Editing a minibinder against a PIN domain protein

The starting design is a 64-residue minibinder with two helices, and it has no reliably predicted position on its target, a PIN domain-containing protein from Pseudomonadota. Every structure and binding outcome here is a prediction, with no laboratory measurement behind it.

Target sequence: MIPAPQKIVLDTNVCLDLFVFRDPRWAALLAALESGAVQAITREDCRMEYLVVLHYPHLPLDEASRAVSAARFDALITLVAPPVSGIRLPVCTDKDDQKFLELARDASADILITKDKALLKLARKTAKAGLFKIMVPEAWLPAG

Starting design: QNEYSAAELKRQKKRQKRLLKVMKEHAEISGDEELWESYRKGYKKDLKELKRLIKEAEAEEAAQ

Predicted starting complex, target first:
């Protein structure tokens, strides 16, 4: 039996690193997404945040490369609409980031990958609750 | 009149500040100081305008 791939949630800045900048520090994570070795998931409001940010000025994107970056997100990250779990989440001090915690809980993700300190402060609480790990991209290791 | 509420404009400000950090990291990795300086200059100009729009939206909402 082949084990199910690790299920992950990526915050917006990690998605920018991977899909806009192709950050060489995260090449292994990008390769794992491309091969299907990990399953990245999103919810519509999280996806919309990424799409909105692609239109912010001064990114090194034109219309064509913005479309490519949006298409890479949609090709590599699965859009889900999981039912809301009744399990309590810790509250993020940044209200706009709570949606990533909700997604990770409701979709039963294994890991939330983020560079945001407000989310990272909650790592101990979510792990202790048996929900998911929260980590920086540097800490991510492929399963197995 | 602003097309966006004060709350949405504040979210845009926060997202642009986070993007500034991403751009700084990538400029440092690439060694491209000209890209960083150009981006930083554009950000400062856009931030000034965004703060003005936030104040206008707050005033408009308070008047309603």
């Amino acid at each position: 039996m082949i084990p199910a791939p690790q299920k992950i949630v990526l915050d917006t800045n990690v998605c920018l690193d991977l899909f806009v900048f192709r950050d060489p520090r995260w090449a292994a994570l990008l390769a794992a997404l491309e091969s299907g070795a990990v399953q990245a998931i999103t919810r519509e409001d999280c996806r919309m945040e990424y799409l909105v940010v692609l239109h912010y000025p001064h990114l090194p994107l034109d219309e064509a490369s913005r479309a490519v970056s949006a298409a890479r997100f949609d090709a590599l990250i699965t859009l889900v609409a999981p039912p809301v779990s009744g399990i309590r989440l810790p509250v993020c001090t940044d209200k706009d980031d709570q949606k990533f915690l909700e997604l990770a809980r409701d979709a039963s993700a294994d890991i939330l990958i983020t560079k945001d300190k407000a989310l990272l402060k909650l790592a101990r609480k979510t792990a202790k609750a048996g929900l998911f790990k929260i980590m920086v991209p540097e800490a991510w290791l492929p399963a197995g | 009149q602003n097309e966006y509420s004060a709350a949405e404009l504040k979210r845009q400000k926060k997202r642009q500040k986070r993007l500034l950090k991403v751009m700084k990291e990538h400029a440092e990795i690439s060694g491209d100081e000209e890209l960083w300086e150009s981006y930083r200059k554009g950000y400062k100009k856009d931030l000034k305008e965004l703060k003005r729009l936030i104040k206008e939206a707050e005033a408009e909402e308070a008047a309603q």

Each mutant is made from the baseline, the best design so far, and compared with it. All edits are in the binder, and they carry forward only when a mutant becomes the baseline.

What do Q12G and I29Q, both in the first helix, do to the starting design?

Result: The predicted effect is negative. Neither design settles on the target, so contacts cannot explain the difference. Glycine tends to destabilize helices, which may contribute.

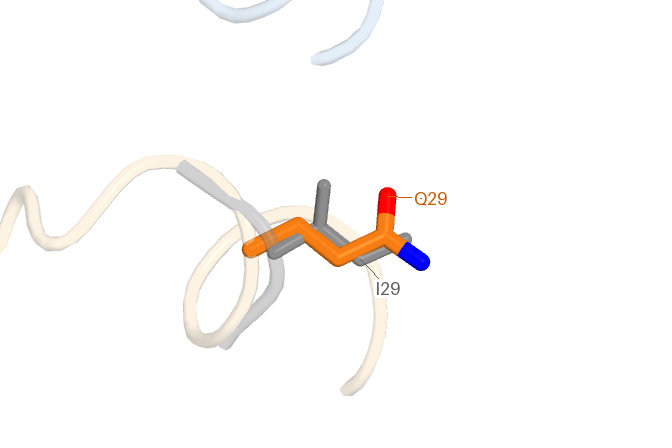
I29Q, with the old side chain gray and the new one orange; target residues, blue in close-ups, are too distant to appear. Here and below, any dashes link polar atoms that lie close in one sampled model; the text follows the consensus of the predictions, so the two can differ.

What about R18H in the first helix with Y43L in the second?

Result: This mutant is predicted to bind worse. It gives up a positive charge and a large aromatic ring, but with its placement still uncertain, neither change can be tied to a contact.

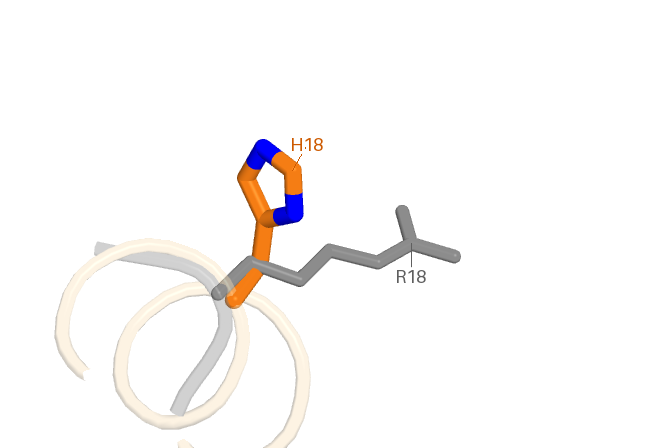
R18H, with no target residue near enough to show.

How does the binder fare with L19I and Y43R?

Result: The pair is predicted to be harmful. One edit moves a side-chain branch closer to the backbone, and the other replaces a ring with a charge. There is again no dependable interface to interpret.

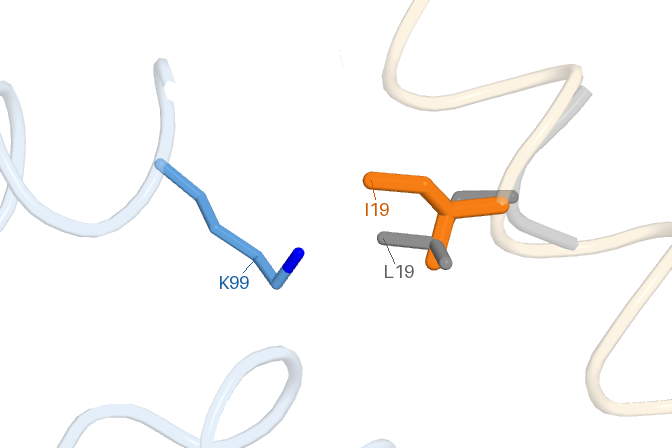
L19I, shown with target Lys99.

What follows from Q1N at the chain's tip and Q12R in the first helix?

Result: The predicted effect is strongly positive, and this mutant becomes the baseline. The binder now takes a defined position, with its first helix supplying most of the interface. Its new Arg12 rests against target Tyr56, while Asn1 makes no lasting contact. Arginine's long chain and flat, charged end suit an aromatic ring, so Q12R is the likelier cause, though it is not tested alone.

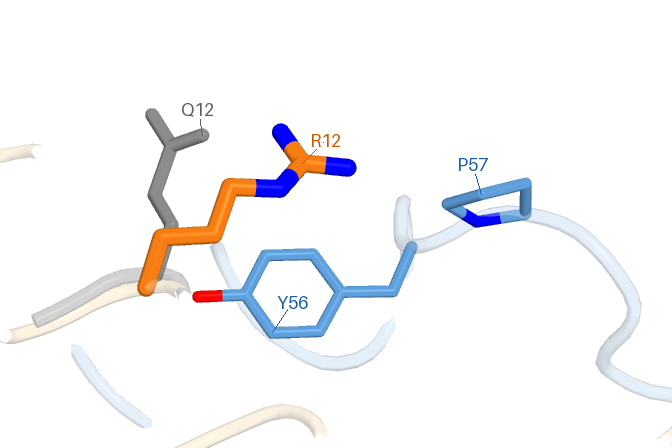
Q12R beside target Tyr56 and Pro57.

What happens when R15I and R18Q replace two arginines in the first helix?

Result: Predicted binding is far worse. In the baseline, binder Arg15 lies against target Glu49, Val53 and Tyr56, forming a salt bridge with Glu49. Binder Arg18 pairs with target Asp94, Asp97 and Asp116 and makes a backbone hydrogen bond with Asn13. The mutant loses its defined position, plausibly because neutral side chains cannot complement these acids.

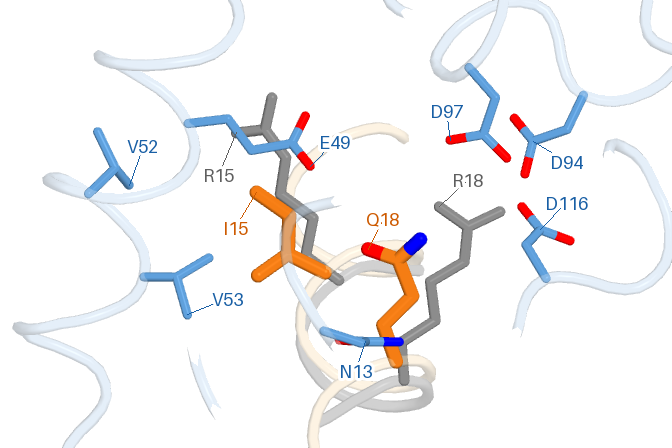
R15I and R18Q among target Asn13, Glu49, Val53, Asp94, Asp97 and Asp116.

What is the effect of R18K together with D46H in the second helix?

Result: These edits are predicted to be very harmful, and the binder's placement becomes uncertain. Lysine keeps the charge of binder Arg18 but may span the target's aspartates less well than arginine's broad tip. Binder Asp46, which hydrogen-bonds to target His58, also changes, so the cause remains open.

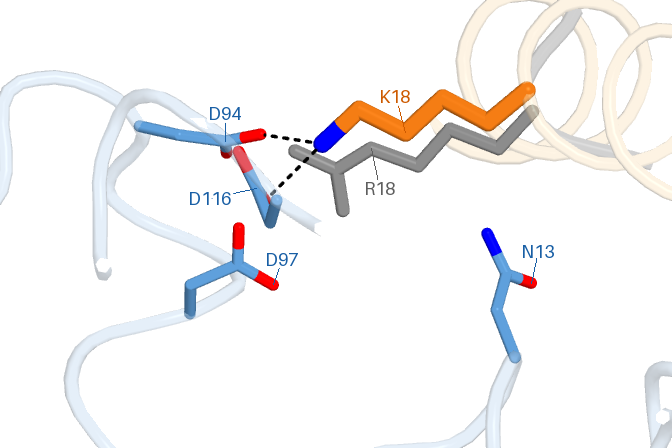
R18K with target Asn13, Asp94, Asp97 and Asp116.

How do R11I, R12L and Q16K in the first helix change things?

Result: The predicted effect is strongly negative. Before the edits, binder Arg11 touches target Asp96, while binder Arg12 and Gln16 both meet target Tyr56. Afterward no clear arrangement emerges. Losing a positive charge near Asp96 and reshaping the surface around Tyr56 could both matter.

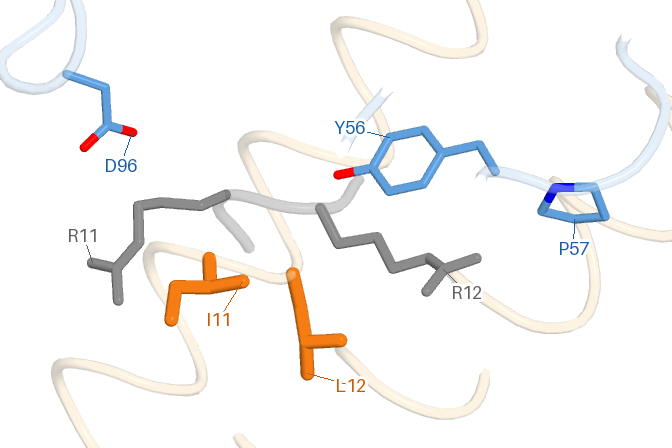
R11I and R12L near target Tyr56, Pro57 and Asp96.

What comes of combining K14N, Q16N and Y39H?

Result: This mutant is predicted to bind much worse and cannot be placed reliably. Binder Lys14 forms baseline salt bridges with target Asp94 and Asp96, which neutral asparagine cannot reproduce. Binder Gln16 and Tyr39 touch target Tyr56 and His58, respectively, and their smaller replacements may fall short.

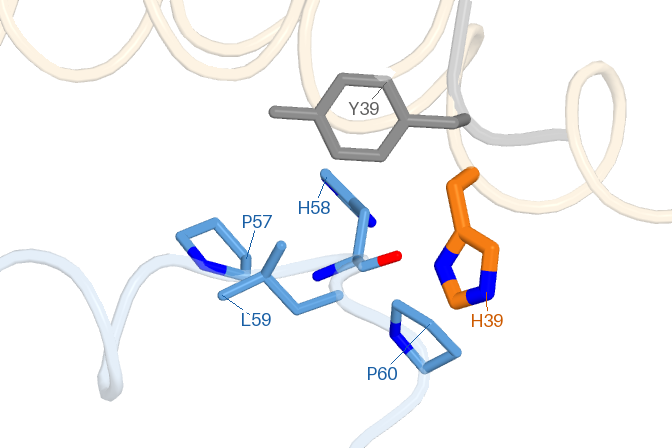
Y39H beside the target loop from Pro57 to Pro60.

Suppose the first helix takes R15L and V22R?

Result: The predicted harm is large, and the defined position disappears. Leucine cannot pair with target Glu49 as binder Arg15 does. Binder Val22 sits against target Asn13 and Phe21, where a long, charged arginine may be hard to accommodate.

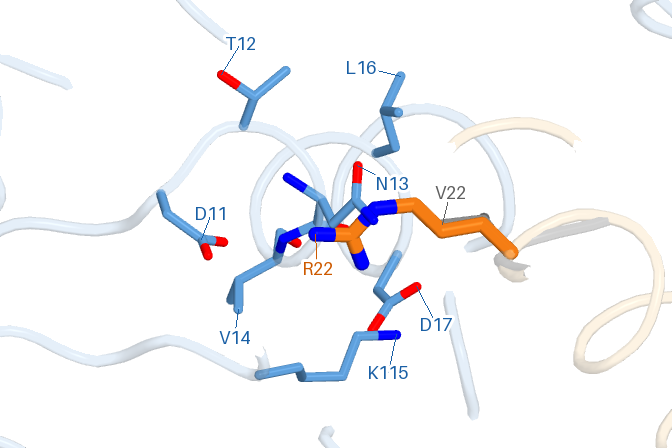
V22R with target residues including Asn13, Leu16, Asp17 and Lys115.

What do K14L, R18A and Y39F do together?

Result: They are predicted to be very harmful, leaving no settled complex. Binder Lys14 and Arg18 both form salt bridges with the target's aspartate cluster, and losing them is a likely explanation. Y39F removes only a hydroxyl from the ring touching target His58, but its share cannot be separated.

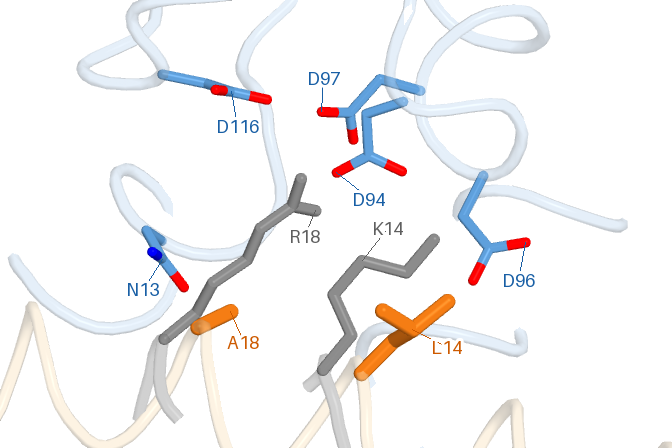
R18A and K14L with target Asn13, Asp94, Asp96, Asp97 and Asp116.

How does a mutant carrying R15Y and V22L compare?

Result: It is predicted to bind far worse, with no dependable placement. Tyrosine offers bulk at binder position 15 but no charge for target Glu49. Leucine at binder position 22 remains hydrophobic, yet may crowd target Asn13 and Phe21.

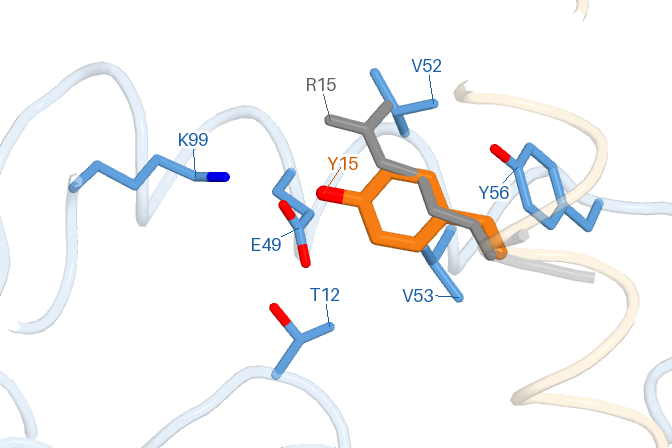
R15Y with target residues including Glu49, Val53, Tyr56 and Lys99.

What happens with L19V in the first helix and D46A in the second?

Result: Predicted binding is far better, and both edits join the baseline. Binder Leu19 touches target Tyr56 and Leu59; the smaller Val19 keeps these and adds Leu16 and His58. Binder Ala46 gives up the aspartate's hydrogen bond to target His58 and rests on Pro57.

Elsewhere, binder Arg15 gains a salt bridge to target Asp96 as binder Lys14 loses its own, and binder Gln16 gains a backbone hydrogen bond with target His58. Binder Met23 loses contact with target Pro60. The smaller side chains may let the helices fit more closely around this loop, though neither edit can be credited alone.

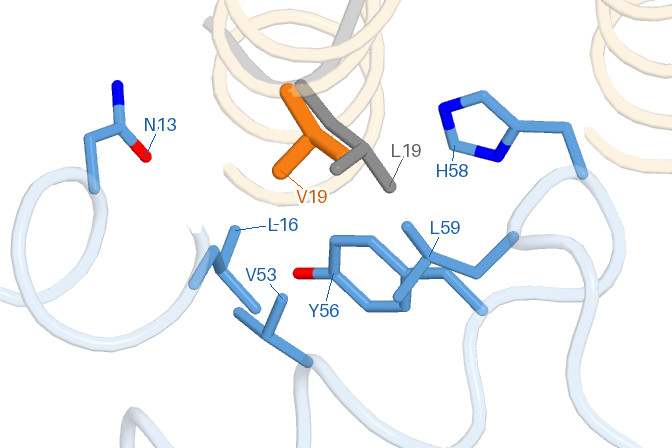
L19V among target Asn13, Leu16, Val53, Tyr56, His58 and Leu59.

Where do K14M, E25V and G42L take the design?

Result: The predicted effect is strongly negative, and the binder's position is no longer clear. The edits remove the charges that link binder Lys14 to target Asp94 and binder Glu25 to target Arg25 and Lys115. Any relief from Glu25's closeness to the like-charged target Asp17 seems insufficient. Leucine may also be too large where binder Gly42 grazes target His58.

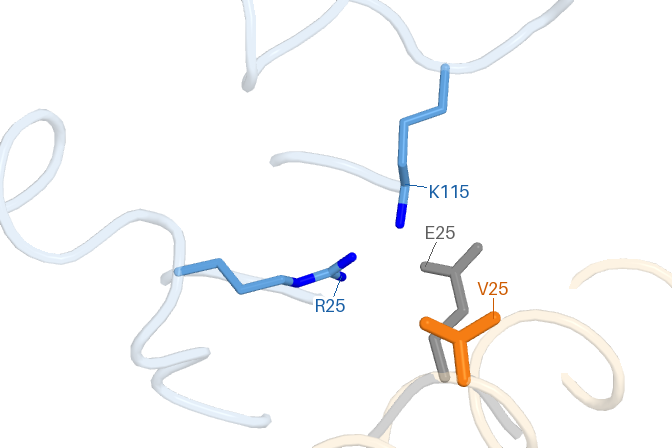
E25V beside target Arg25 and Lys115.

What about L20G and H26R, both in the first helix?

Result: The mutant is predicted to bind much worse and finds no consistent seat. In the baseline, binder His26 lies against target Phe21, a pairing of rings that arginine may not match. Binder Leu20 only brushes target His58, so any cost of glycine there may come from weakening the helix.

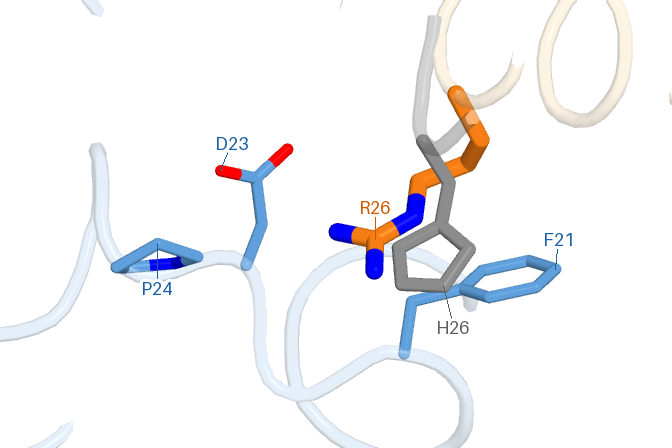
H26R near target Phe21, Asp23 and Pro24.

How does the design respond to S30E, G42A and L50V?

Result: The set is predicted to be helpful, and all three edits enter the baseline. Binder Ala42 sits against target His58, which glycine hardly reaches, and binder Ala46 now touches that histidine too. Binder positions 30 and 50 have no persistent target contact before or after. Alanine's added methyl may fill a small gap and steady the helix, although the other edits could contribute.

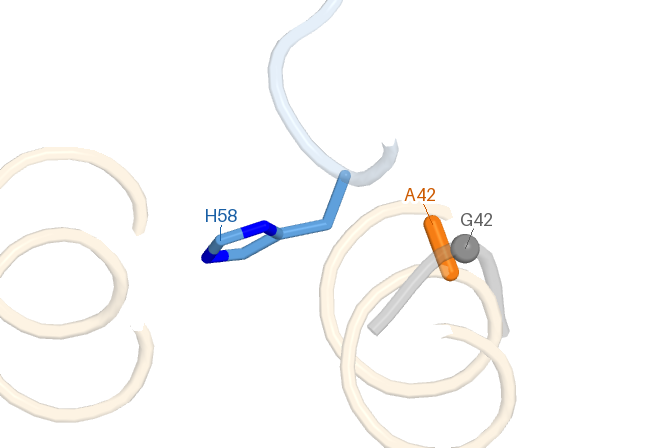
G42A beside target His58.

What is the outcome of R12W with Y43S?

Result: The predicted effect is strongly negative, with no reliable complex. Binder Arg12 on target Tyr56 gives way to a rigid, uncharged tryptophan, while binder Tyr43 on target His58 shrinks to serine. Either change could disturb the fit around the loop.

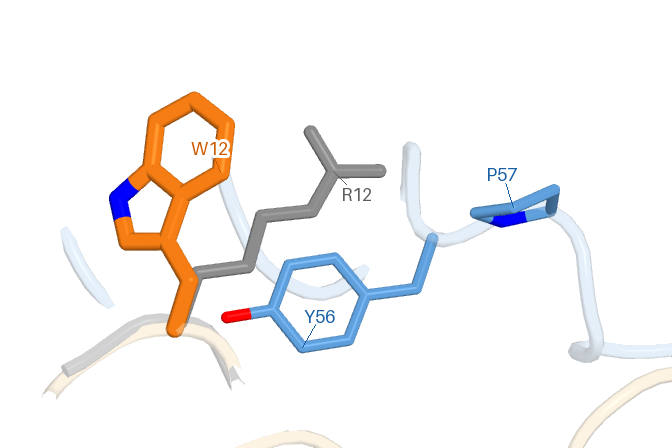
R12W with target Tyr56 and Pro57.

What do E25K and I29S do toward the end of the first helix?

Result: They are predicted to be very harmful, although the binder still has a defined position. In the baseline, binder Glu25 pairs with target Arg25 and Lys115, and binder Ile29 covers target Pro24 and Arg25. The new Lys25 instead pairs with target Asp94, Asp97 and Asp116, while the new Ser29 hydrogen-bonds to target Lys115.

Meanwhile, binder Arg11 loses its contact with target Asp96, and binder Arg15 loses both its Glu49 packing and its Asp96 salt bridge. The binder appears to have shifted, gaining new salt bridges at the expense of a better overall fit.

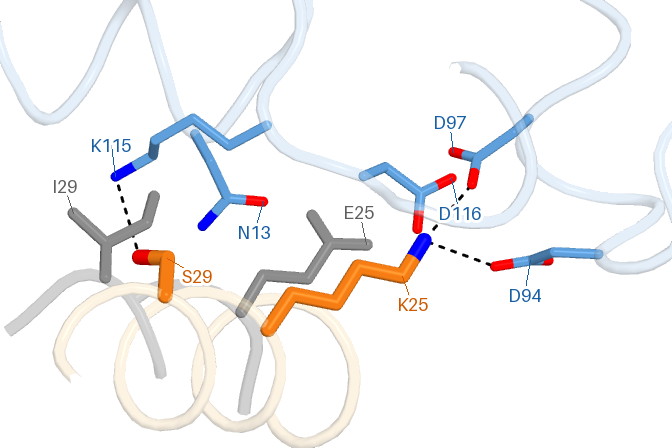
E25K and I29S with target Asn13, Asp94, Asp97, Lys115 and Asp116.

Suppose R12F, R15Y and H26T are made together?

Result: Predicted binding is far worse, and placement is uncertain. Binder Arg12 and Arg15 both lie on target Tyr56, with Arg15 also hydrogen-bonding to it and pairing with Asp96. Aromatic replacements cannot supply that charge, and threonine lacks the ring that binder His26 presents to target Phe21. Any of these losses may contribute.

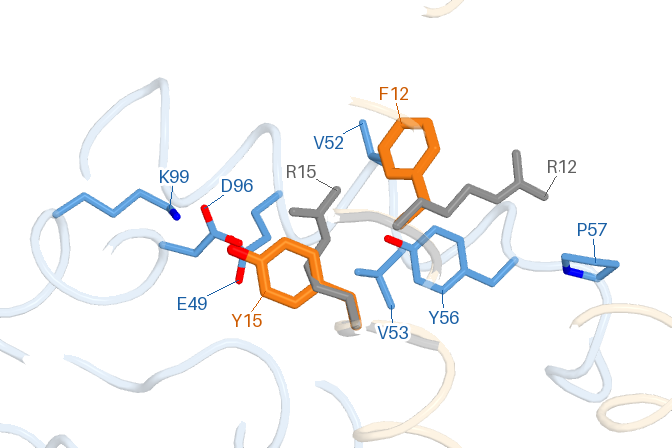
R15Y and R12F with target residues including Glu49, Val53, Tyr56 and Asp96.

What results from R12L, M23T and A46Y?

Result: This mutant is predicted to bind much worse, despite keeping a defined position. Binder Leu12 still touches target Tyr56. Binder Thr23 trades methionine's packing against target Phe21, His58 and Leu59 for a hydrogen bond to the His58 backbone, and binder Tyr46 keeps target Pro57 but loses His58.

Some contacts appear, including a hydrogen bond from binder His26 to target Asp17, but binder Ile29 leaves target Pro24 and Arg25. The lost packing plausibly outweighs the gains.

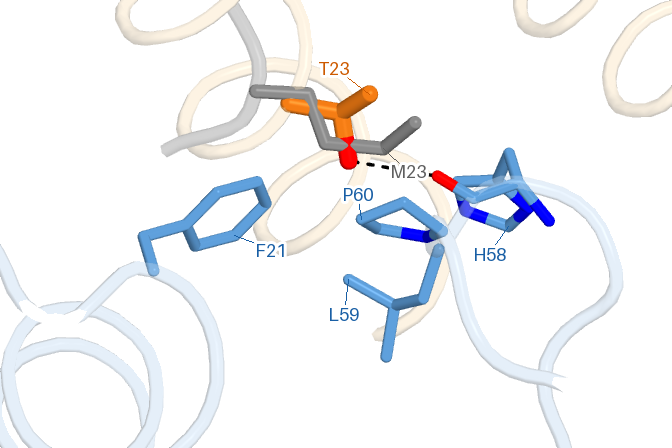
M23T among target Phe21, His58, Leu59 and Pro60.

The best design overall carries Q1N, Q12R, L19V, S30E, G42A, D46A and L50V. It is predicted to bind far better than the starting design, with a confidently modelled interface.

Final design: NNEYSAAELKRRKKRQKRVLKVMKEHAEIEGDEELWESYRKAYKKALKEVKRLIKEAEAEEAAQ

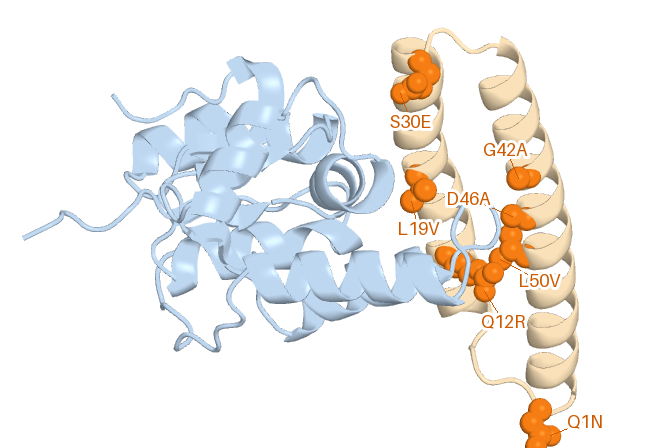
The final complex, with the target pale blue, the binder pale orange and side chains that differ from the start as orange spheres.

What does this target want from a binder?

The predictions favor a first helix that brings positive charge to the target's acidic patch. Binder Arg18 meets target Asp94, Asp97 and Asp116, binder Lys14 meets Asp94, and binder Arg11 and Arg15 meet Asp96. The long side chains of binder Arg12, Arg15 and Gln16 also gather around target Tyr56.

Farther along, they favor hydrophobic packing: compact binder Val19 against target Leu16, Tyr56, His58 and Leu59, binder Val22, Met23 and the His26 ring against target Phe21, and binder Ile29 against target Pro24 and Arg25. Binder Glu25 supplies a negative charge for target Arg25 and Lys115. On the second helix, small Ala42 and Ala46 and aromatic Tyr39 and Tyr43 fit the target loop from Pro57 to Pro60.

Because every mutant combines edits, these preferences are inferences. The predictions argue against replacing the binder's interface arginines, reversing the charge at position 25, shortening Met23, or putting bulky side chains at positions 22, 42 and 46.